# Tuning a minibinder against a bacterial SnoaL-like protein

The target is a bacterial SnoaL-like domain-containing protein, and the binder is a helical miniprotein of 92 residues.

Target: MLSLQELSDRVEIQDLIARYAHAIDDQDWDALDRVFTEDAVIDYTELGGAKGSRAETKRYLAEAMPSFSAFQHLSTTTRLDLDGDRAKARTILFNPMVMQHEGEERVFFIGLWYCDDLVRTPEGWRIAHRREQKCWSYNAPAGLLP

Starting binder: MKSTKKAEKTREYMRSPEGKKIVKELKKELKKLKKEEDDPYPELAFLIINALDEEDDEALRSKLKFLEEEEGEPSKPDYKVIQLLRKLLKEN

The two are predicted to dock like this:
């Protein structure tokens, strides 16, 4: 049986994971300050993206994401291992994306996991380490993904 | 479709013989950059190539500014990309 603290923690972490997806889809980069610790390591390299701190990631996303005309980050099914003030999460992401490519609108899809280490801070739960783990892609422009 | 006088001048220059030569050299350098294992931004190289193909002045200027702010070391592969983008967009 989950304690009230454990239940609260699980709900808060699910809200945090949703907050990331909406921050990206809304291109609200400052909302990431309520997702990641300041000194977080965010590693998008398995999908060809950047690796860096929260600040570096915000700068990169602000430059890279407008190159796509539409996208949704459907964060689903999270496996959460809670341990006091720390947690590990593995979240399935389904990611339709759209861009203009070779004079036409290209719709493509990426399937991946977010592998997260989380910590409880005075301001709430935050992600301290995130790595993307690639699962599949479909119809991506040649050269976009590794 | 949003077009400005600056964007129109960029597209016109890119289609000129001189501009086409610069675009070709840019793509060559960007493809080299994408193949380097220690490239911190492999997706960005693809996005710049795509912006060249779409003749997207705004995107090219944004990516130039980003590269200038992130790195300026002459020995890095992106330094030559920066110089070629400046030439293409007529920036100093």
């Amino acid at each position: 049986m989950l304690s009230l603290q454990e239940l609260s923690d699980r709900v808060e972490i699910q809200d945090l994971i949703a907050r990331y997806a909406h921050a990206i889809d809304d291109q609200d980069w400052d909302a990431l300050d309520r997702v990641f610790t300041e000194d977080a390591v965010i590693d998008y390299t398995e999908l060809g993206g950047a690796k860096g701190s929260r600040a570096e990631t915000k700068r990169y996303l602000a430059e890279a994401m407008p190159s796509f005309s539409a996208f949704q980050h459907l964060s689903t099914t999270t496996r959460l291992d809670l341990d006091g003030d720390r947690a590990k999460a593995r979240t399935i992401l389904f990611n339709p994306m759209v861009m203009q490519h070779e004079g036409e609108e290209r719709v493509f899809f990426i399937g991946l996991w977010y592998c997260d280490d989380l910590v409880r801070t005075p301001e709430g739960w935050r992600i301290a380490h995130r790595r993307e783990q690639k699962c599949w892609s479909y119809n991506a422009p040649a050269g976009l993904l590794p | 479709m949003k077009s400005t006088k600056k964007a129109e001048k960029t597209r016109e220059y890119m289609r000129s013989p001189e501009g086409k030569k610069i675009v070709k050299e840019l793509k060559k350098e960007l493809k080299k950059l994408k193949k380097e294992e220690d490239d911190p931004y492999p997706e960005l190289a693809f996005l710049i190539i795509n912006a060249l193909d779409e003749e997207d002045d705004e995107a090219l200027r944004s990516k130039l500014k980003f590269l200038e702010e992130e790195e300026g070391e002459p020995s890095k592969p992106d330094y030559k990309v920066i110089q070629l983008l400046r030439k293409l967009l007529k920036e100093n």

The site combines a target helix bearing Tyr60, Glu63, Ala64 and Ser67, a strand running from Met99 to His101, and loops around Gly48 and Leu144. The binder faces it mainly with its third and fourth helices.

All structures and binding changes here come from computation, and none was measured at the bench. Each variant carries one or more swaps in the binder and is compared with the parent, the best design up to that point.

## 1. K34M + F46M

Binder Lys34, in helix 2, hydrogen-bonds to the backbone of target Gly143. Phe46, in helix 3, rests against the target's Met99, His101, Pro141, Gly143 and Leu144.

Predicted affinity decreases sharply, and no reliable bound arrangement emerges. Flexible methionine may be a poor substitute for a broad ring, although either swap could be responsible.

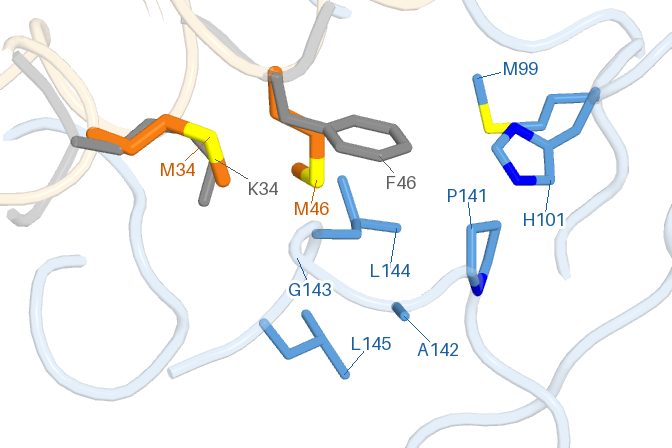
F46M and K34M, overlaid on the parent's pose near target Met99, His101 and Pro141 to Leu145, with old side chains gray, new ones orange and target residues blue. These views use one predicted model apiece and draw its polar contacts as dashes; the text goes by what most predictions agree on, which may be fewer bonds.

## 2. P40H + E54L

Binder Pro40, in a loop, grazes target Gly49 and Ala50. Glu54, in helix 3, lies against target Gln100 and hydrogen-bonds to the backbone of Glu102 and Gly103.

The pair is predicted to be very harmful. His40 packs against target Gly49, Ala50 and Tyr60, but Leu54 keeps only Gln100, since its side chain cannot hydrogen-bond. Contacts with target Gly48 and a hydrogen bond to Gly143 also vanish, suggesting a wider disturbance.

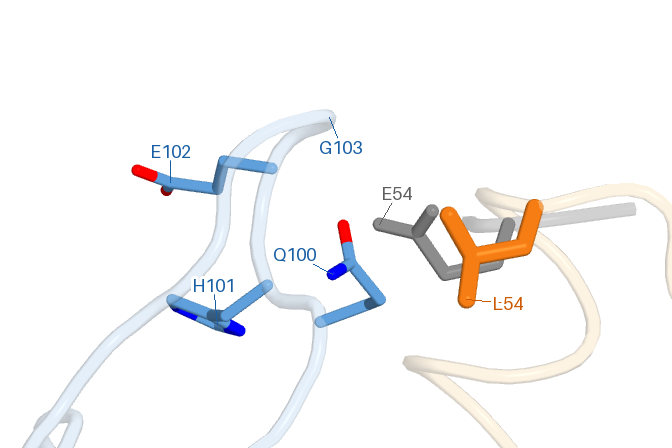
E54L beside target Gln100, His101, Glu102 and Gly103.

## 3. K63N

Binder Lys63, in helix 4, forms a salt bridge and hydrogen bonds with target Glu63, and also hydrogen-bonds to Ser67.

This swap decreases predicted affinity. Asn63 retains target Ser67 but loses Glu63, and other contacts rearrange around Gly48. A short, neutral amide probably lacks the reach and charge to hold that glutamate.

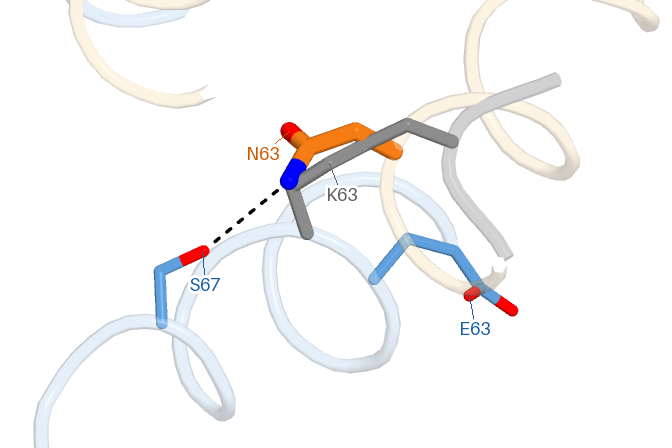
K63N with target Glu63 and Ser67.

## 4. K34I + E54Q + D56L

Binder Lys34 bonds to the target backbone at Gly143, and Glu54 does so at Glu102 and Gly103. Asp56, in a binder loop, has no lasting contact.

A large decrease in predicted affinity follows, leaving no trustworthy pose to inspect. All three swaps remove a charge, but their effects cannot be separated.

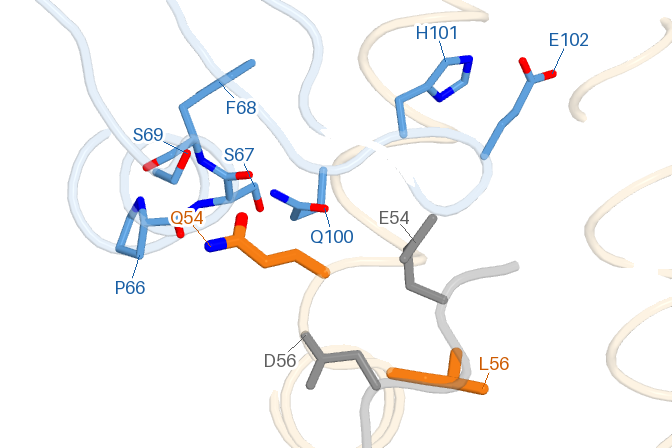
E54Q and D56L, overlaid on the parent's pose near target Pro66 to Ser69 and Gln100 to Glu102.

## 5. L44M + K63Y

Binder Leu44, in helix 3, only brushes target Tyr60 and Glu63, while Lys63 makes the salt bridge to that glutamate.

The combination is predicted to be severely harmful, and the binder's placement becomes uncertain. Tyrosine cannot form a salt bridge, which fits the K63N result, though Met44 may contribute.

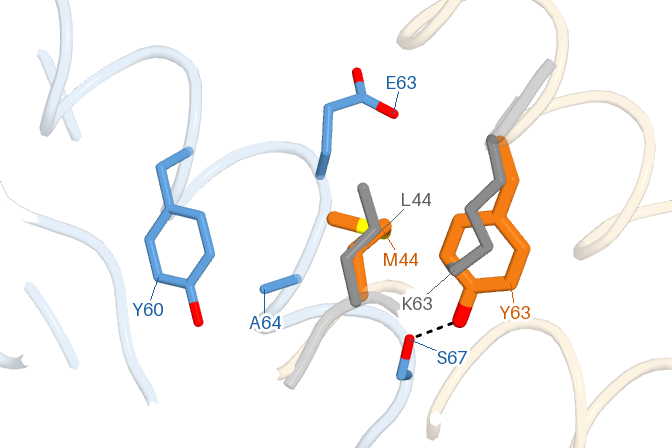
K63Y and L44M near target Tyr60, Glu63, Ala64 and Ser67.

## 6. Y41M + P42L

Binder Tyr41, in the loop before helix 3, lies on target Ala50 and Tyr60. Pro42 begins that helix against target Gly48.

Predicted affinity decreases steeply, with no dependable pose. Losing both an aromatic ring and a rigid proline may unsettle this corner of the binder.

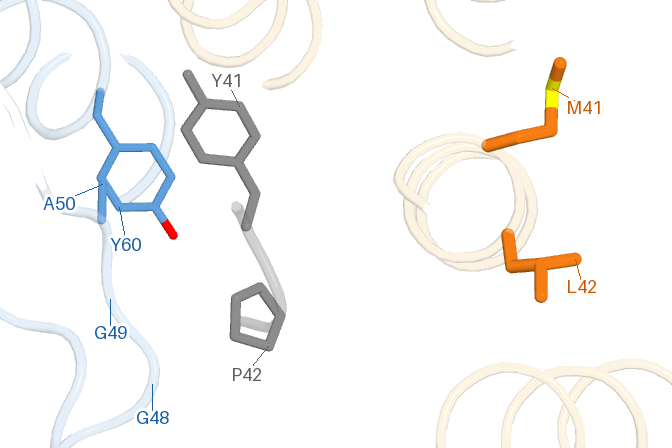
Y41M and P42L, overlaid on the parent's pose by target Gly48, Gly49, Ala50 and Tyr60.

## 7. K21A + E91I

Neither binder Lys21, in helix 2, nor Glu91, near the C-terminus, touches the target consistently.

Predicted affinity increases, and this variant becomes the parent. The new residues also stay off the target, while binder Phe66 gains packing and a backbone hydrogen bond with target Arg59. Any effect is presumably indirect.

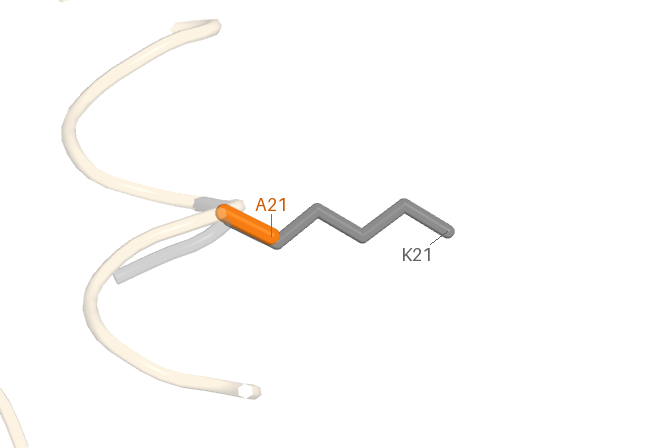
K21A, with no target residue near enough to draw.

## 8. E43M + E54Q

Binder Glu43, in helix 3, hydrogen-bonds to target Tyr60 and makes a backbone-to-backbone bond with Gly48. Glu54 contacts the target from Gln100 to Gly103.

The pair is predicted to be harmless but brings no gain, so the parent stays. Met43 keeps the Gly48 bond and trades Tyr60 for packing on target Leu144, while Gln54 retains only Gln100. The swaps may each be neutral, or may cancel.

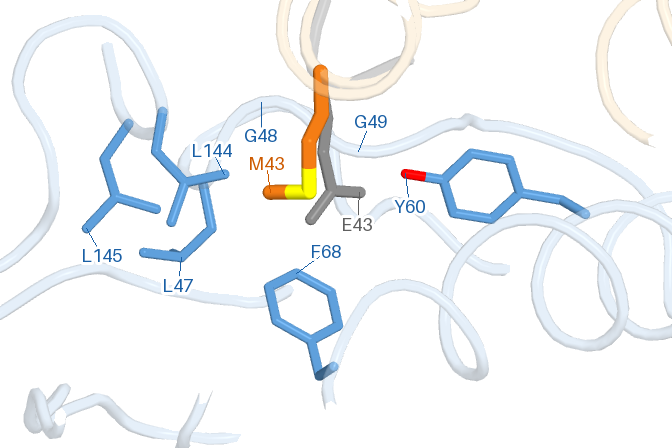
E43M among target Leu47 to Gly49, Tyr60, Phe68, Leu144 and Leu145.

## 9. F46S + N50S + F66L

Binder Phe46 covers the patch around target Pro141. Asn50, a turn along, packs on target Met99 and hydrogen-bonds to His101 and the Gln100 backbone. Phe66, in helix 4, leans on target Arg59, Tyr60 and Glu63.

These swaps are predicted to be highly harmful, and the complex has no convincing arrangement. Each shrinks a contacting side chain, probably leaving gaps.

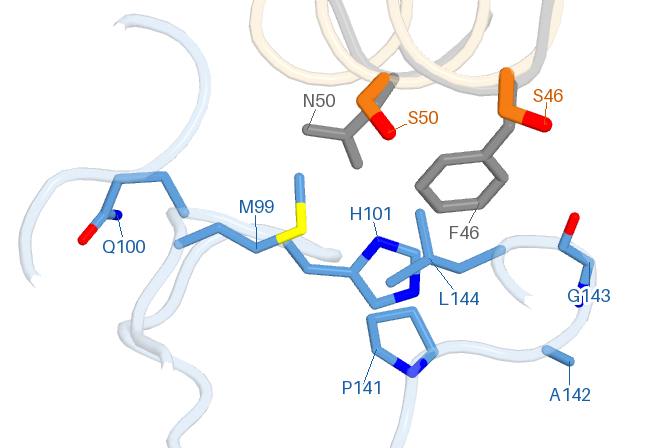
F46S and N50S, overlaid on the parent's pose near target Met99 to His101 and Pro141 to Leu144.

## 10. Y41V + E43N + L44F

Binder Tyr41 packs on target Ala50 and Tyr60, Glu43 bonds to Gly48 and Tyr60, and Leu44 skims Tyr60 and Glu63.

Here predicted affinity decreases greatly. Val41 loses target Ala50, Asn43 bonds to Gly48 and touches Leu144 but loses Tyr60, and Phe44 presses on Glu63. Binder Lys63 and Phe66 also shed contacts, so the larger residue at 44 may be crowding helix 4.

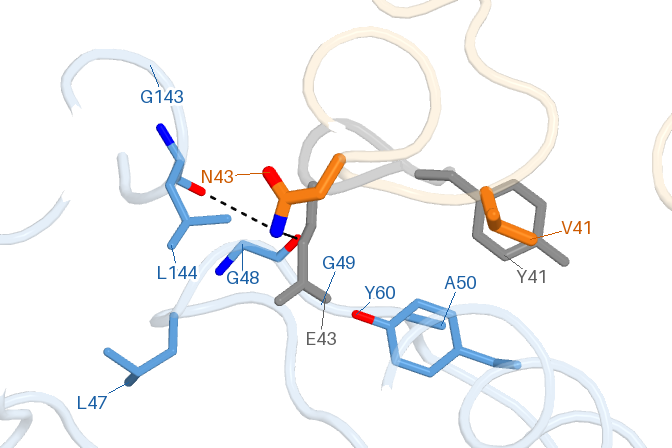
E43N and Y41V near target Leu47 to Ala50, Tyr60, Gly143 and Leu144.

## 11. K34I + E43M + A59S

Binder Lys34 hydrogen-bonds to target Gly143, and Glu43 to Gly48 and Tyr60. Ala59, in helix 4, makes no steady contact.

The trio is predicted to be helpful, and all three swaps carry forward. Met43 again keeps the Gly48 bond and packs on target Leu144. Ile34 only grazes target Gly143, and Ser59 lightly touches Glu63 and Ser67. Methionine plausibly suits a greasy neighbor better than glutamate does, but no swap can be credited alone. The Lys34 hydrogen bond appears dispensable.

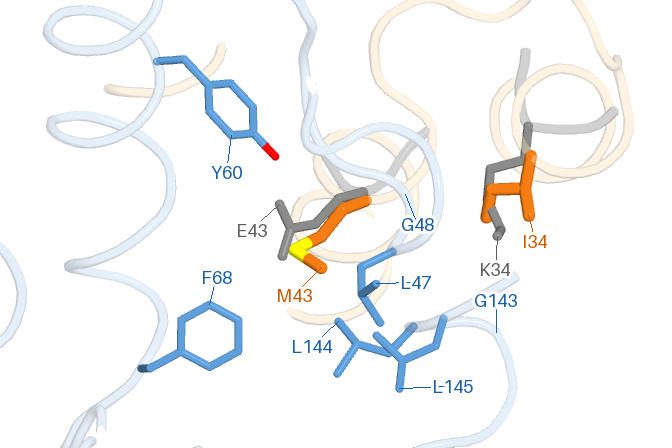
E43M and K34I near target Gly48, Tyr60, Phe68, Gly143 and Leu144.

## 12. F46I + S62F + K63R

Binder Phe46 packs on target His101, Pro141, Gly143 and Leu144. In helix 4, Ser62 and Lys63 both engage target Glu63.

Predicted affinity decreases drastically, and no credible pose remains. Arginine preserves the charge, but Phe62 replaces a small hydrogen-bonding group with bulk and Ile46 removes a ring. Any of the three could be at fault.

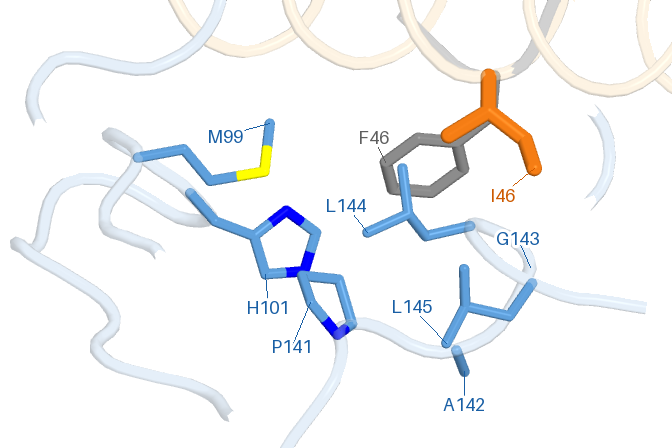
F46I, overlaid on the parent's pose near target Met99, His101 and Pro141 to Leu145.

## 13. E54K + S62N

Binder Glu54 contacts target Gln100 and His101 and bonds to the backbone of Glu102 and Gly103. Ser62 hydrogen-bonds to target Glu63.

The result is a decrease in predicted affinity. Lys54 keeps only target Gln100, and Asn62 scarcely meets Glu63. Lysine cannot accept hydrogen bonds from backbone amides as a carboxylate can, though the lost serine bond may matter too.

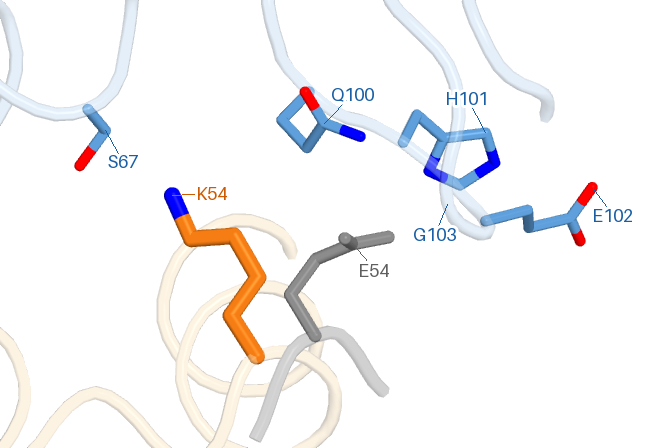
E54K near target Ser67 and Gln100 to Gly103.

## 14. L47V

Binder Leu47, in helix 3, nestles against target Ala64, Ser67 and Phe68.

This single swap is predicted to be very harmful. Val47 reaches only target Ser67. Valine is also hydrophobic, but it is shorter and less at home in a helix, so leucine's reach and shape probably matter.

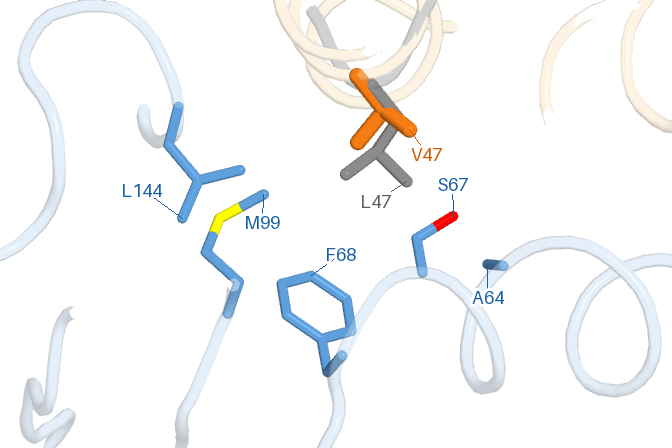
L47V among target Ala64, Ser67, Phe68, Met99 and Leu144.

## 15. A45S

Binder Ala45 sits in helix 3 without a persistent target contact.

Predicted affinity increases, making this the new parent. Ser45 does not engage the target either, and binder Pro42 stops packing on target Gly48. The contacts offer no explanation for the gain.

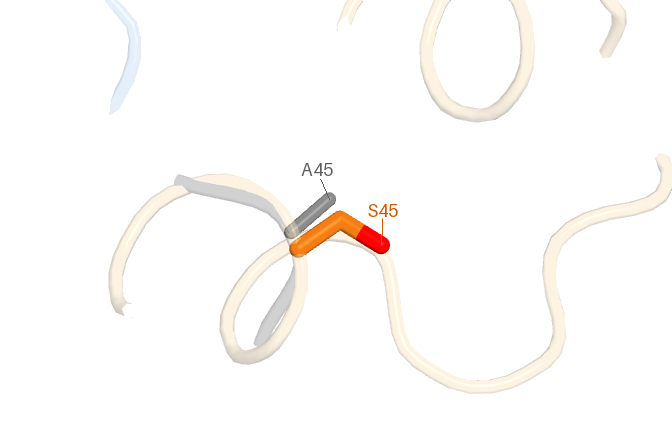
A45S, with no target residue close enough to show.

## 16. L47H + F66S

Binder Leu47 fills the space by target Ala64, Ser67 and Phe68, and Phe66 lies across Arg59, Tyr60 and Glu63.

Together the swaps are predicted to be extremely harmful, and the binder finds no well-defined position. Both replace hydrophobic packing with a polar side chain, a likely cost at either spot.

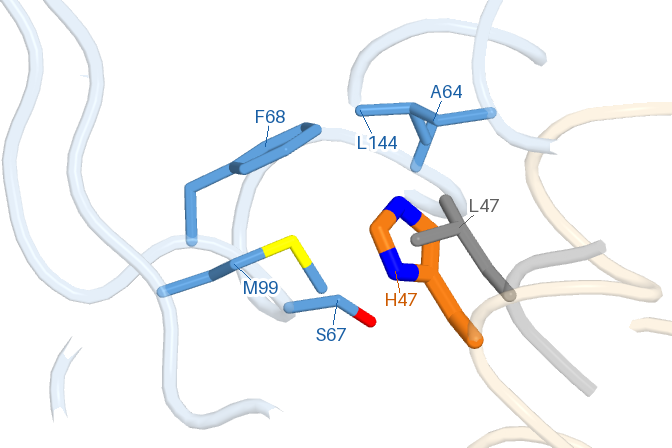
L47H, overlaid on the parent's pose among target Ala64, Ser67, Phe68, Met99 and Leu144.

## 17. D39N + K80P

Binder Asp39, in a loop, and Lys80, in helix 5, both lack steady target contacts.

The pair is predicted to be helpful and passes into the parent. Neither new residue engages the target. Binder Pro42 regains target Gly48, while Phe66 loses its backbone bond to Arg59, an exchange that does not clearly account for the improvement.

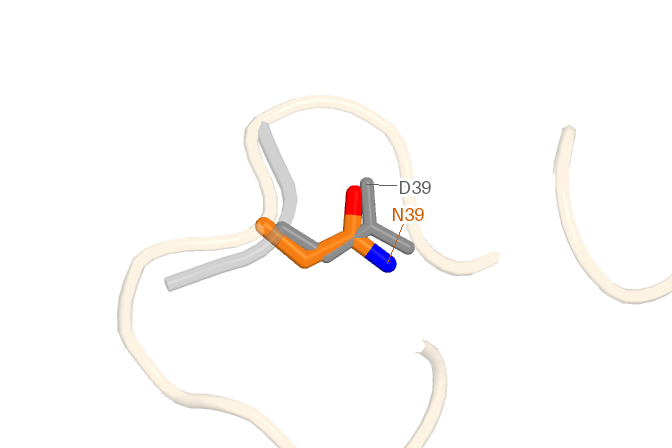
D39N, with no target residue within drawing range.

## 18. M43T + E54L

Binder Met43 now packs on target Phe68 and Leu144 while keeping its backbone bond to Gly48. Glu54 touches target Gln100 and bonds to the backbone of Glu102 and Gly103.

Predicted affinity decreases, and the parent stands. Thr43 adds hydrogen bonds to the target backbone at Leu47, Gly48 and Leu144 but gives up the hydrophobic packing on Phe68 and Leu144. Leu54 again keeps only Gln100. The new bonds apparently fail to offset these losses.

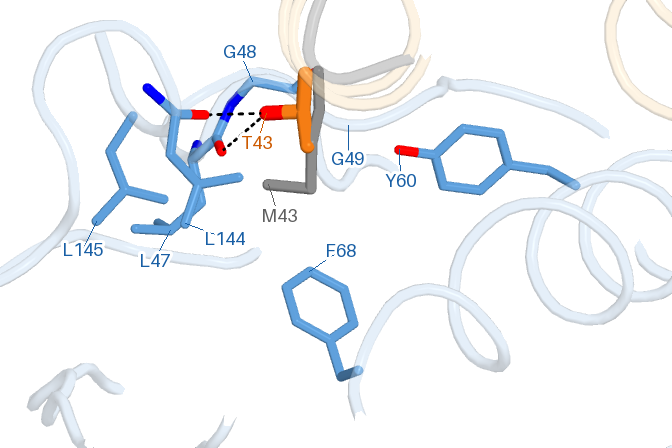
M43T among target Leu47 to Gly49, Tyr60, Phe68, Leu144 and Leu145.

## The resulting design

Variant 17 is the best overall, carrying K21A + K34I + D39N + E43M + A45S + A59S + K80P + E91I. Its predicted affinity is far higher than that of the starting binder, and its interface is modelled with confidence.

Final binder: MKSTKKAEKTREYMRSPEGKAIVKELKKELKKLIKEEDNPYPMLSFLIINALDEEDDESLRSKLKFLEEEEGEPSKPDYPVIQLLRKLLKIN

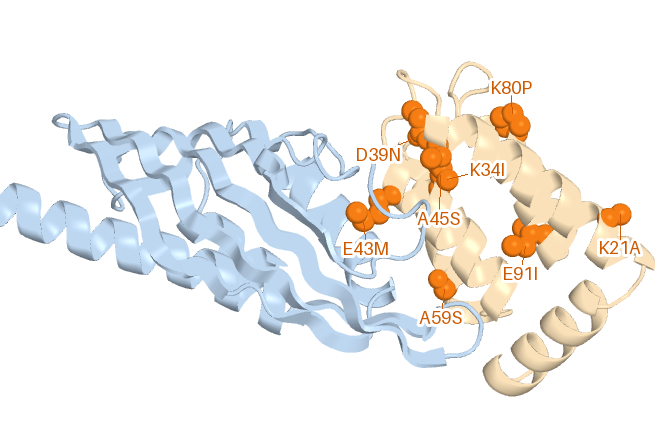
The whole final complex, with the target pale blue, the binder pale orange and side chains that differ from the start as orange spheres.

## What this target wants

The predictions favor a hydrophobic center on binder helix 3. Leu47 reaches target Ala64 and Phe68, Phe46 covers Pro141, Gly143 and Leu144, and Met43 packs on Phe68 and Leu144 while bonding to Gly48 through its backbone. On the flanks, binder Tyr41 and Phe66 meet target Tyr60, and Pro42 sits against Gly48.

Around this center, they favor matched polar groups. Binder Lys63 and Ser62 hold target Glu63, and binder Glu70 forms a salt bridge with target Arg59. Binder Asn50 and Glu54 hydrogen-bond along the target's Gln100 to Gly103 stretch, although glutamine at 54 is tolerated alongside E43M.

The clearest changes to avoid are shortening binder Leu47 and replacing Lys63 with a short, neutral residue, since each was tested alone. Replacing the aromatic rings, or putting leucine or lysine at 54, also looks unfavorable, but only from combined swaps. Most retained swaps lie at the edge of the interface or away from it, so the predictions favor preserving the central contacts while exploring the positions around them.